# Nanobody variants against a bacterial imine deaminase

Target, reactive intermediate/imine deaminase: MVAGELVFTSGQIGIDPKTSEMVEGGFEAQAEQVLRNLAAVLEAAGSDMSQVLKTTVFLADMDDFNKMNEIYRRHFKEDPPARSTVQVARLPRNARIEIEAVALVRK

Starting nanobody: QVQLVESGGGLVQAGGSLRLSCAASGSDISIYDSGWYRQAPGKQRELVAAITYDGGIYYADSVKGRFTLSRDNAKNTVYLQMNSLKPEDTAVYYCNVEGFPAYWGQGTQVTVSS

## The site

Enzymes of this family clear reactive enamine and imine intermediates. The nanobody covers a patch with three parts. Helical residues Met62, Phe65, Asn66, Asn69 and Arg73 offer a greasy spot beside polar and positive groups. Strand residues Leu53 and Ala82 to Gln87 add an exposed edge, and a loop holds Asp79, Pro80 and Pro81.

In the starting design, the binder's Asp33 (CDR1) pairs with the target's Arg83 and hydrogen-bonds to Thr85. Glu98 (CDR3) forms a salt bridge with Arg73, and Phe100 (CDR3) lies against Leu53, Pro81 and Ala82. In CDR2, Ala50, Thr52 and Tyr58 gather around Phe65, while Tyr53 and Asp54 reach Val86. From the framework, Tyr37 hydrogen-bonds to Asn69 and Arg73, and Leu47 covers Phe65 and Asn66.

Numbering runs sequentially along each chain, not by an antibody scheme. Every structure and binding effect here is computed; none has been measured. Each variant is compared with the reference, the best design so far, which is at first the starting design.

## Tryptophan in place of Phe100

This variant makes one swap in CDR3, at the residue that meets the target's Leu53, Pro81 and Ala82. It is predicted to bind more weakly, so the reference stays. The model gives no dependable placement for the new side chain. One possible reason is size: tryptophan is bulkier than phenylalanine and may not fit the same space.

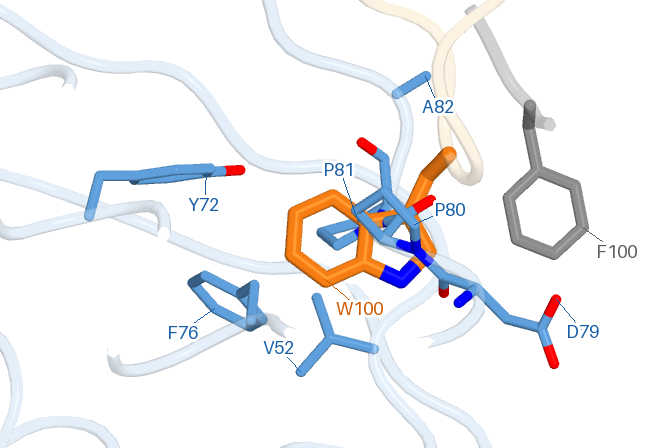
Tryptophan in place of Phe100 near the target's Pro80, Pro81 and Ala82, with the old side chain in gray, the new one in orange and target residues in blue. Throughout, dashed lines are the polar contacts of just the one model drawn; the description keeps to bonds found in a majority of the models.

## Isoleucine for Tyr58 and Glu98, methionine for Phe100

Three swaps come together here, one in CDR2 and two in CDR3. The reference is kept, as the variant is predicted to bind more weakly. Tyr58 covers the target's Phe65 and Asn66, and Glu98 pairs with Arg73. Isoleucine has no charge to offer Arg73, which probably hurts, but the swaps cannot be separated and the new contacts are uncertain.

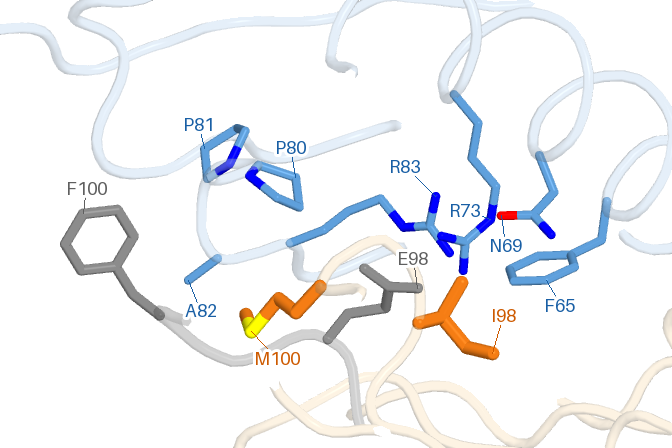
Isoleucine in place of Glu98 and methionine in place of Phe100, near the target's Arg73, Pro81 and Arg83.

## Serine for Thr52, isoleucine for Glu98, lysine for Phe100

Thr52 touches the target's Met62, Phe65 and Thr85; the other two swaps are in CDR3. Together they give a variant predicted to bind more weakly, and the reference does not change. Losing the negative charge that faces Arg73 is again a likely cost. What lysine does at position 100 cannot be read from this mixture.

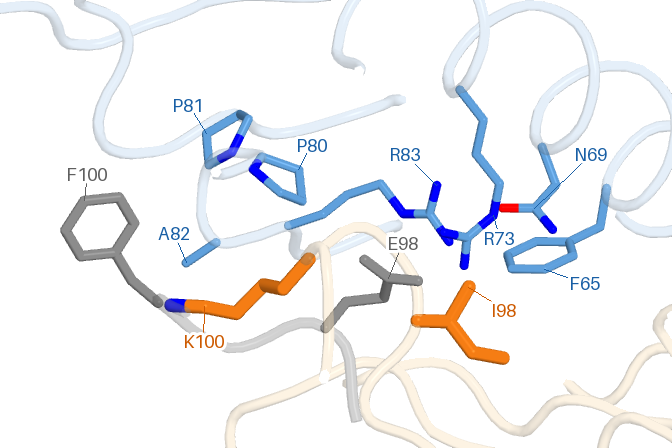
Isoleucine in place of Glu98 and lysine in place of Phe100, near the target's Arg73, Pro81 and Arg83.

## Histidine for Tyr58, tryptophan for Gly99

Gly99 makes only slight contact with the target's Pro80, Pro81 and Ala82, whereas Tyr58 rests on Phe65 and Asn66. The pair of swaps is predicted to bind more weakly than the reference, which remains in place. Histidine is smaller than tyrosine and may cover less of Phe65, though the large tryptophan could equally be to blame.

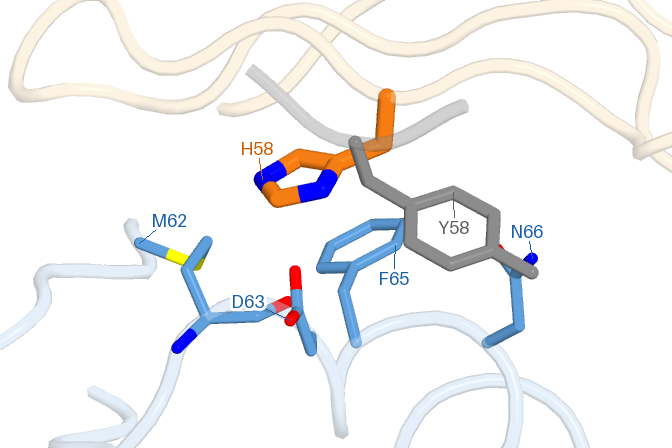
Histidine in place of Tyr58, beside the target's Met62, Phe65 and Asn66.

## Asparagine for Ile31, methionine for Phe100

Ile31 (CDR1) reaches the target's Ser84 through its backbone, and Phe100 sits on the Leu53, Pro81 and Ala82 surface. With both swapped, the variant is predicted to bind more weakly, and the reference holds. Methionine lacks the aromatic ring of phenylalanine, which may matter, but the contacts do not show which swap is responsible.

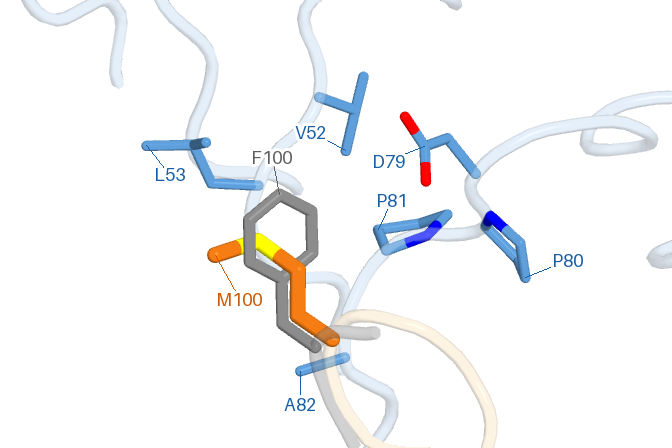
Methionine in place of Phe100, near the target's Leu53, Pro81 and Ala82.

## Threonine in place of Tyr58

Here the CDR2 tyrosine changes alone. Predicted binding is weaker, and the reference carries on. Because nothing else differs, the loss belongs to this position. Threonine is much smaller and has no ring, so it probably leaves the target's Phe65 and Asn66 less well covered.

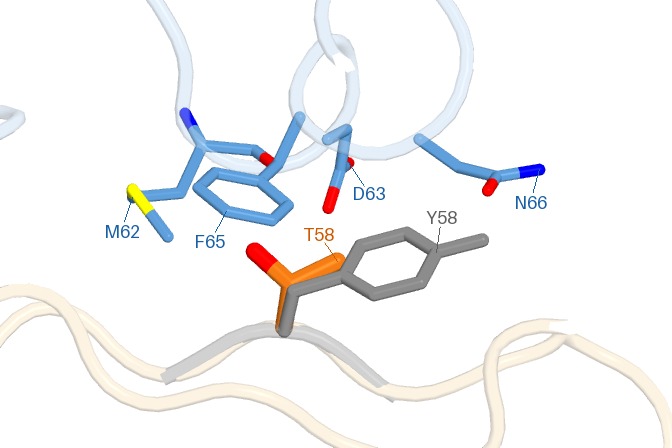
Threonine in place of Tyr58, beside the target's Met62, Phe65 and Asn66.

## Lysine in place of Phe100

Lysine now appears at position 100 by itself. The variant is predicted to bind more tightly and becomes the new reference. Lys100 still lies against the target's Leu53, Pro81 and Ala82, and it adds a salt bridge with Asp79 and hydrogen bonds to the backbone of Val52, Asp79 and Pro80. The likely reason is charge: a positive side chain suits a site with an acidic residue in reach.

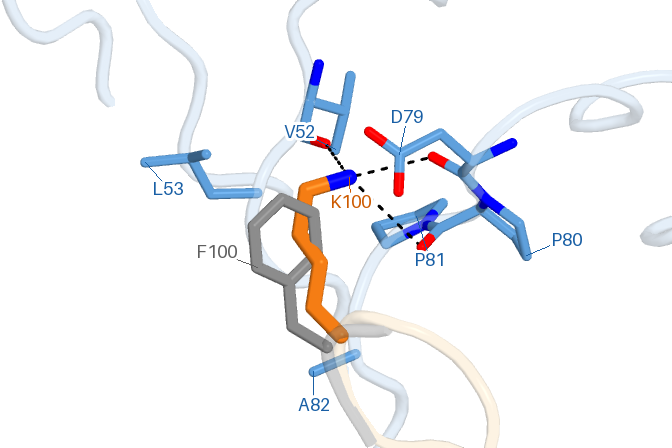
Lysine in place of Phe100, near the target's Val52, Asp79, Pro80 and Pro81.

## Aspartate for Ile31, asparagine for Asp54

One swap adds a negative charge in CDR1 and the other removes one in CDR2. This variant is predicted to bind more tightly, and it replaces the reference. The contacts do not explain why. Residue 31 keeps its backbone hydrogen bond to the target's Ser84, and residue 54 still touches Val86 and hydrogen-bonds to the backbone of Gln87. Credit cannot be divided between the two.

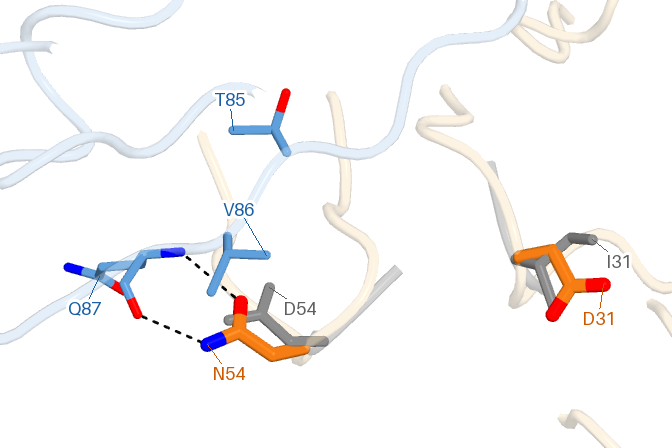
Aspartate in place of Ile31 and asparagine in place of Asp54, near the target's Thr85, Val86 and Gln87.

## Tryptophan for Tyr32, tyrosine for Asp33, glutamine for Asn96

Two neighbors in CDR1 change, along with Asn96, which only grazes the target's Arg73. The result is predicted to bind much more weakly, leaving the reference untouched. Tyrosine has no negative charge with which to replace the salt bridge from Asp33 to the target's Arg83. That is a plausible main cause, although three swaps are mixed.

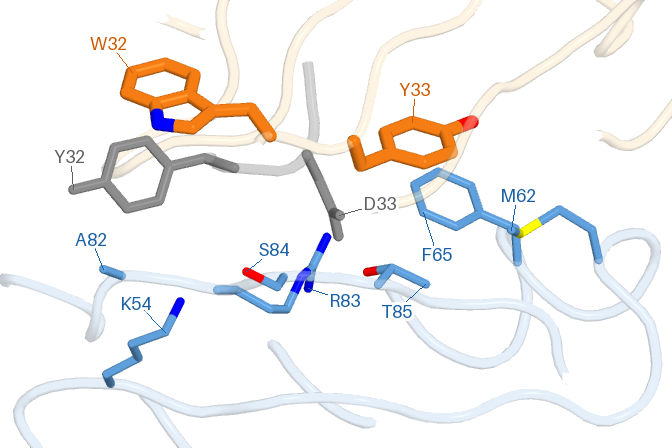
Tryptophan in place of Tyr32 and tyrosine in place of Asp33, near the target's Ala82, Arg83 and Thr85.

## Arginine for Asn54, glycine for Tyr58, lysine for Asn96

Tyr58 in the reference now touches the target's Met62 as well as Phe65 and Asn66. The three swaps together are predicted to bind much more weakly, so the reference stands. Glycine has no side chain to cover that greasy patch, and lysine brings positive charge close to Arg73. Either could contribute; the variant does not say how much.

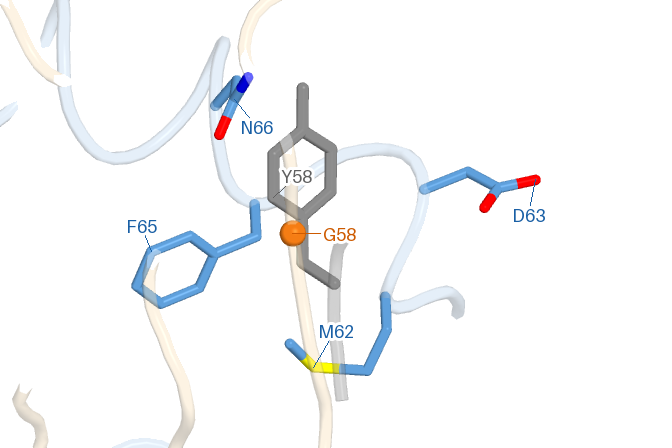
Glycine in place of Tyr58, beside the target's Met62, Phe65 and Asn66.

## Alanine in place of Asp33

This single swap trims a CDR1 side chain back to a methyl group. Much weaker binding is predicted, and the reference is retained. Asp33 pairs with the target's Arg83, hydrogen-bonds to Thr85, and touches Phe65 and Ser84. Alanine can supply neither the charge nor the side-chain hydrogen bonds, which probably accounts for the size of the loss.

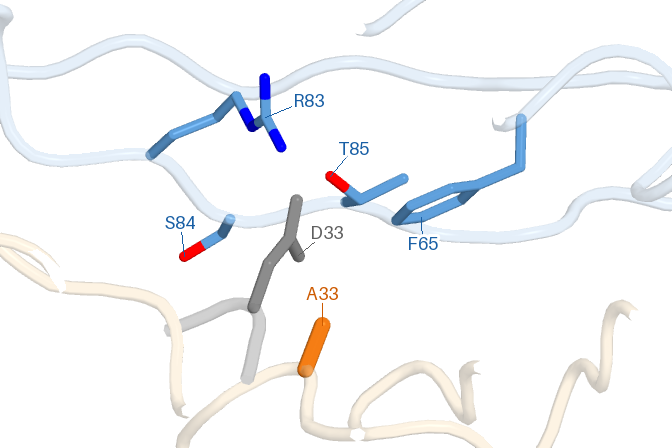
Alanine in place of Asp33, near the target's Phe65, Arg83, Ser84 and Thr85.

## Valine for Thr52, aspartate for Asn54

Both swaps are in CDR2, and the second restores the starting residue. The variant is predicted to bind more weakly; the reference remains. Val52 keeps the contacts of Thr52 with the target's Met62, Phe65 and Thr85. Asp54 still touches Val86 but no longer hydrogen-bonds to the backbone of Gln87, a possible reason for the loss. Tyr53 gains contact with Val86, evidently not enough to compensate.

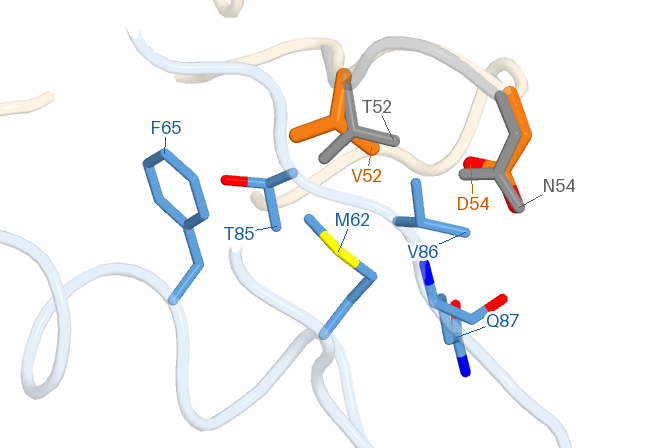
Valine in place of Thr52 and aspartate in place of Asn54, near the target's Phe65, Val86 and Gln87.

## Glutamate for Ala50, leucine for Asn54

Ala50 is a small residue set against the target's Phe65. Changing it together with Asn54 is predicted to weaken binding by a large margin, and the reference is unchanged. Glutamate puts bulk and charge beside an aromatic ring, while leucine cannot make the side-chain hydrogen bond to Gln87. Both are plausible costs, and they are not separated here.

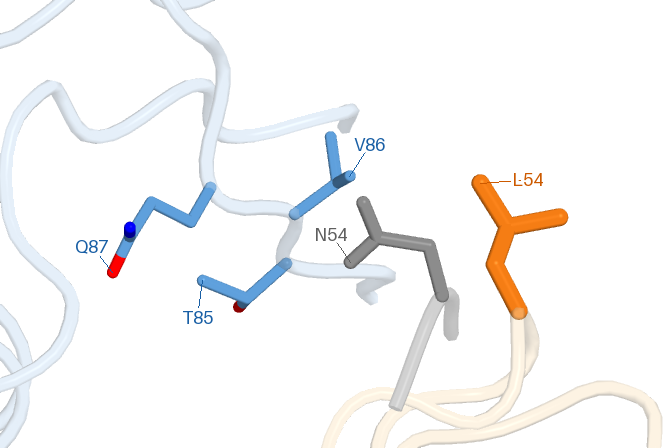
Leucine in place of Asn54, near the target's Thr85, Val86 and Gln87.

## Phenylalanine for Tyr32, valine for Thr52, glutamate for Gly99

These swaps touch all three CDRs. The variant is predicted to bind more tightly, and it takes over as the reference. Phe32 meets the target's Lys54 as well as Ala82, Val52 holds its place against Met62, Phe65 and Thr85, and Tyr53 gains contact with Val86. Glu99 still makes only slight contact. Less polar side chains at 32 and 52 may suit this surface, but no single swap can claim the gain.

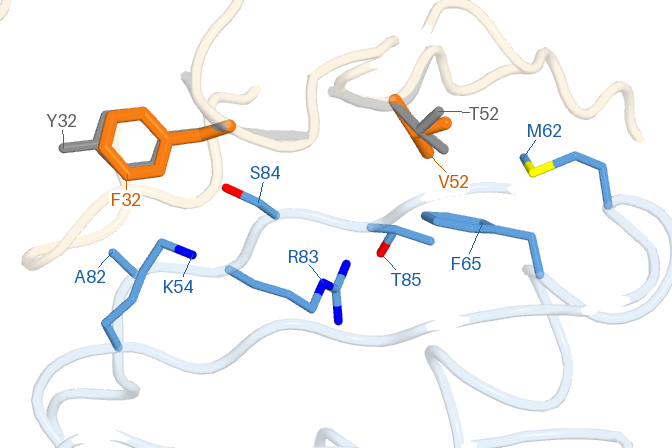
Phenylalanine in place of Tyr32 and valine in place of Thr52, near the target's Lys54, Phe65 and Ala82.

## Tyrosine for Phe32, phenylalanine for Tyr53, glycine for Glu99

Two of these swaps return to earlier residues; the one at Tyr53 is new. Predicted binding is about the same, and the reference is not replaced. Tyr32 loses contact with the target's Lys54, while Phe53 keeps both its backbone hydrogen bond with Thr85 and its contact with Val86. The hydroxyl of Tyr53 therefore seems to matter little, unless small effects cancel.

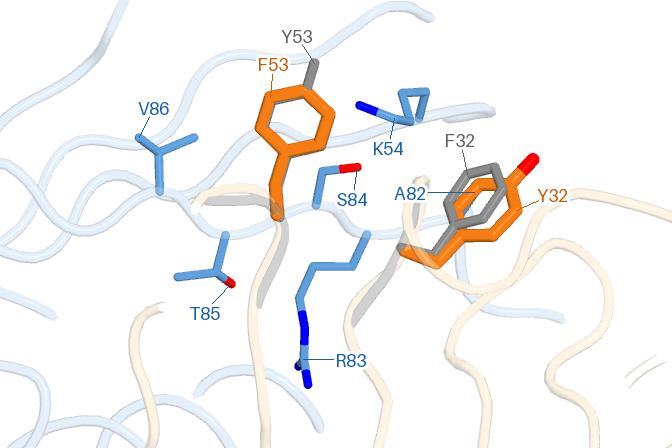
Tyrosine in place of Phe32 and phenylalanine in place of Tyr53, near the target's Lys54, Ala82 and Val86.

## Tyrosine for Phe32, asparagine for Asp33, threonine for Ile57

Ile57 (CDR2) only brushes the target's Met62, so most of the contact at stake is in CDR1. The variant is predicted to bind much more weakly, and the reference persists. Asparagine is close to aspartate in size but carries no charge, so the lost pairing with the target's Arg83 is the likeliest cause, though not an isolated one.

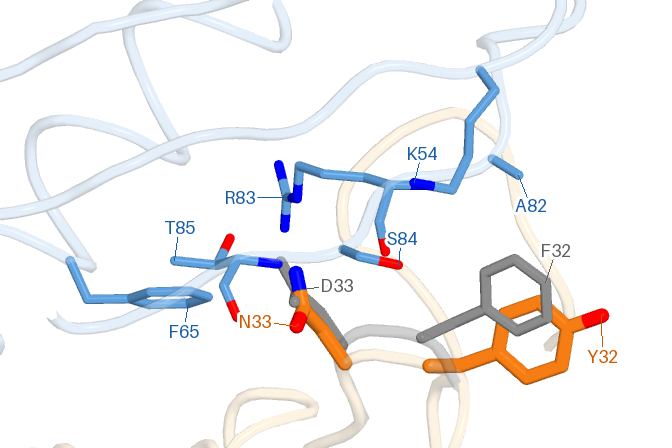
Tyrosine in place of Phe32 and asparagine in place of Asp33, near the target's Ala82, Arg83 and Thr85.

## Valine for Ile57, leucine for Glu99, phenylalanine for Lys100

Phenylalanine returns to position 100 with two companions. The prediction is much weaker binding, and the reference keeps its place. Phe100 now rests on the target's Tyr72 and Pro80, without the salt bridge to Asp79. Asp33 also loses its packing against Arg83, and Tyr53 its contact with Val86. The missing positive charge probably contributes; Val57 touches Met62 as lightly as before.

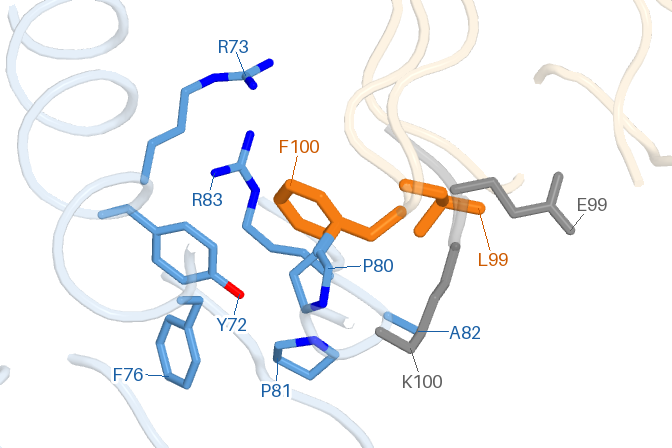
Leucine in place of Glu99 and phenylalanine in place of Lys100, near the target's Tyr72, Pro80 and Pro81.

## Aspartate in place of Glu98

This CDR3 swap keeps the negative charge and shortens the side chain by one carbon. It is predicted to bind much more weakly, and the reference stays. Glu98 forms a salt bridge with the target's Arg73 and also contacts Arg83. Charge alone is apparently not enough; the shorter side chain may not reach as well.

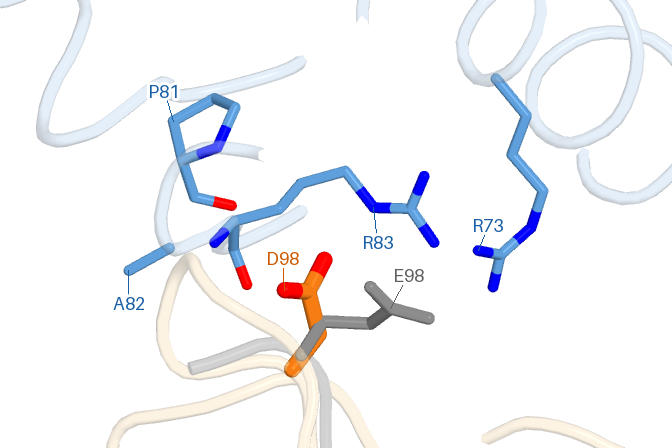
Aspartate in place of Glu98, near the target's Arg73, Ala82 and Arg83.

## Lysine for Phe32, isoleucine for Glu98

One swap adds a positive charge in CDR1, and the other removes a negative one in CDR3. The pair is predicted to bind much more weakly, so the reference is kept. Lys32 finds no steady partner on the target, and Ile98 only grazes Arg83, with the salt bridge to Arg73 gone. Lys100 also loses its contact with Leu53 and its hydrogen bond to the backbone of Asp79. Losing the charge at 98 is a likely contributor.

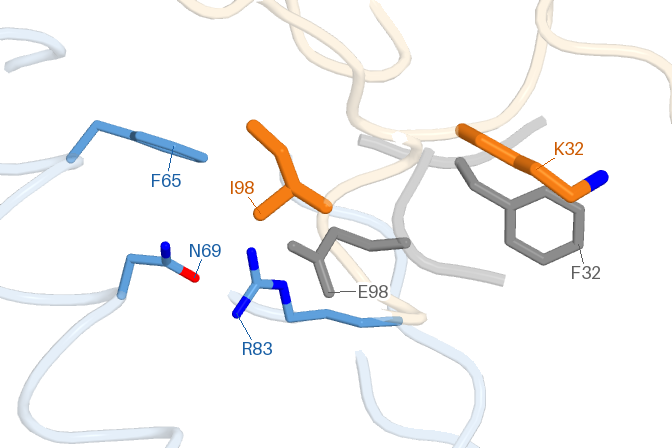
Lysine in place of Phe32 and isoleucine in place of Glu98, near the target's Phe65, Asn69 and Arg83.

## The best design

The last reference is the best design overall. It differs from the start by Asp31, Phe32, Val52, Asn54, Glu99 and Lys100, and is predicted to bind much more tightly, with moderate confidence in the modelled interface.

Best nanobody: QVQLVESGGGLVQAGGSLRLSCAASGSDISDFDSGWYRQAPGKQRELVAAIVYNGGIYYADSVKGRFTLSRDNAKNTVYLQMNSLKPEDTAVYYCNVEEKPAYWGQGTQVTVSS

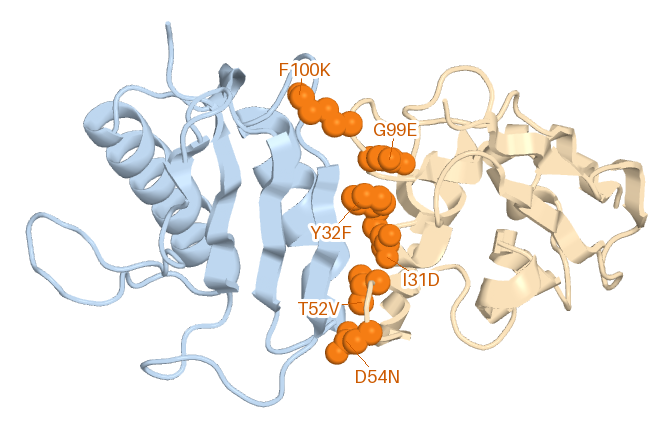
The whole complex, with the target in pale blue, the binder in pale orange and the changed side chains as orange spheres.

## What this target wants from a binder

The predictions favor matching charge at three points. Position 33 wants aspartate, facing the target's Arg83 and Thr85: alanine alone costs a great deal, and the mixed variants with tyrosine or asparagine agree. Position 98 wants glutamate for Arg73, since even aspartate is much weaker, and isoleucine appears only in losing combinations. Position 100 favors lysine, which reaches Asp79 while still covering Leu53 and Pro81.

Around Phe65, the predictions favor a large aromatic at position 58, where tyrosine outdoes threonine directly and histidine, isoleucine and glycine in mixed variants. Small alanine at 50 and compact valine at 52 also fit, though neither is tested alone. Asparagine at 54 looks useful for its bond to Gln87, with the same caution. Phenylalanine or tyrosine serves at 32, and either seems acceptable at 53.

The swaps to avoid are those that remove the charges at 33 and 98, shorten Glu98, or shrink Tyr58. The benefits of Asp31 and Glu99 remain unexplained by their contacts.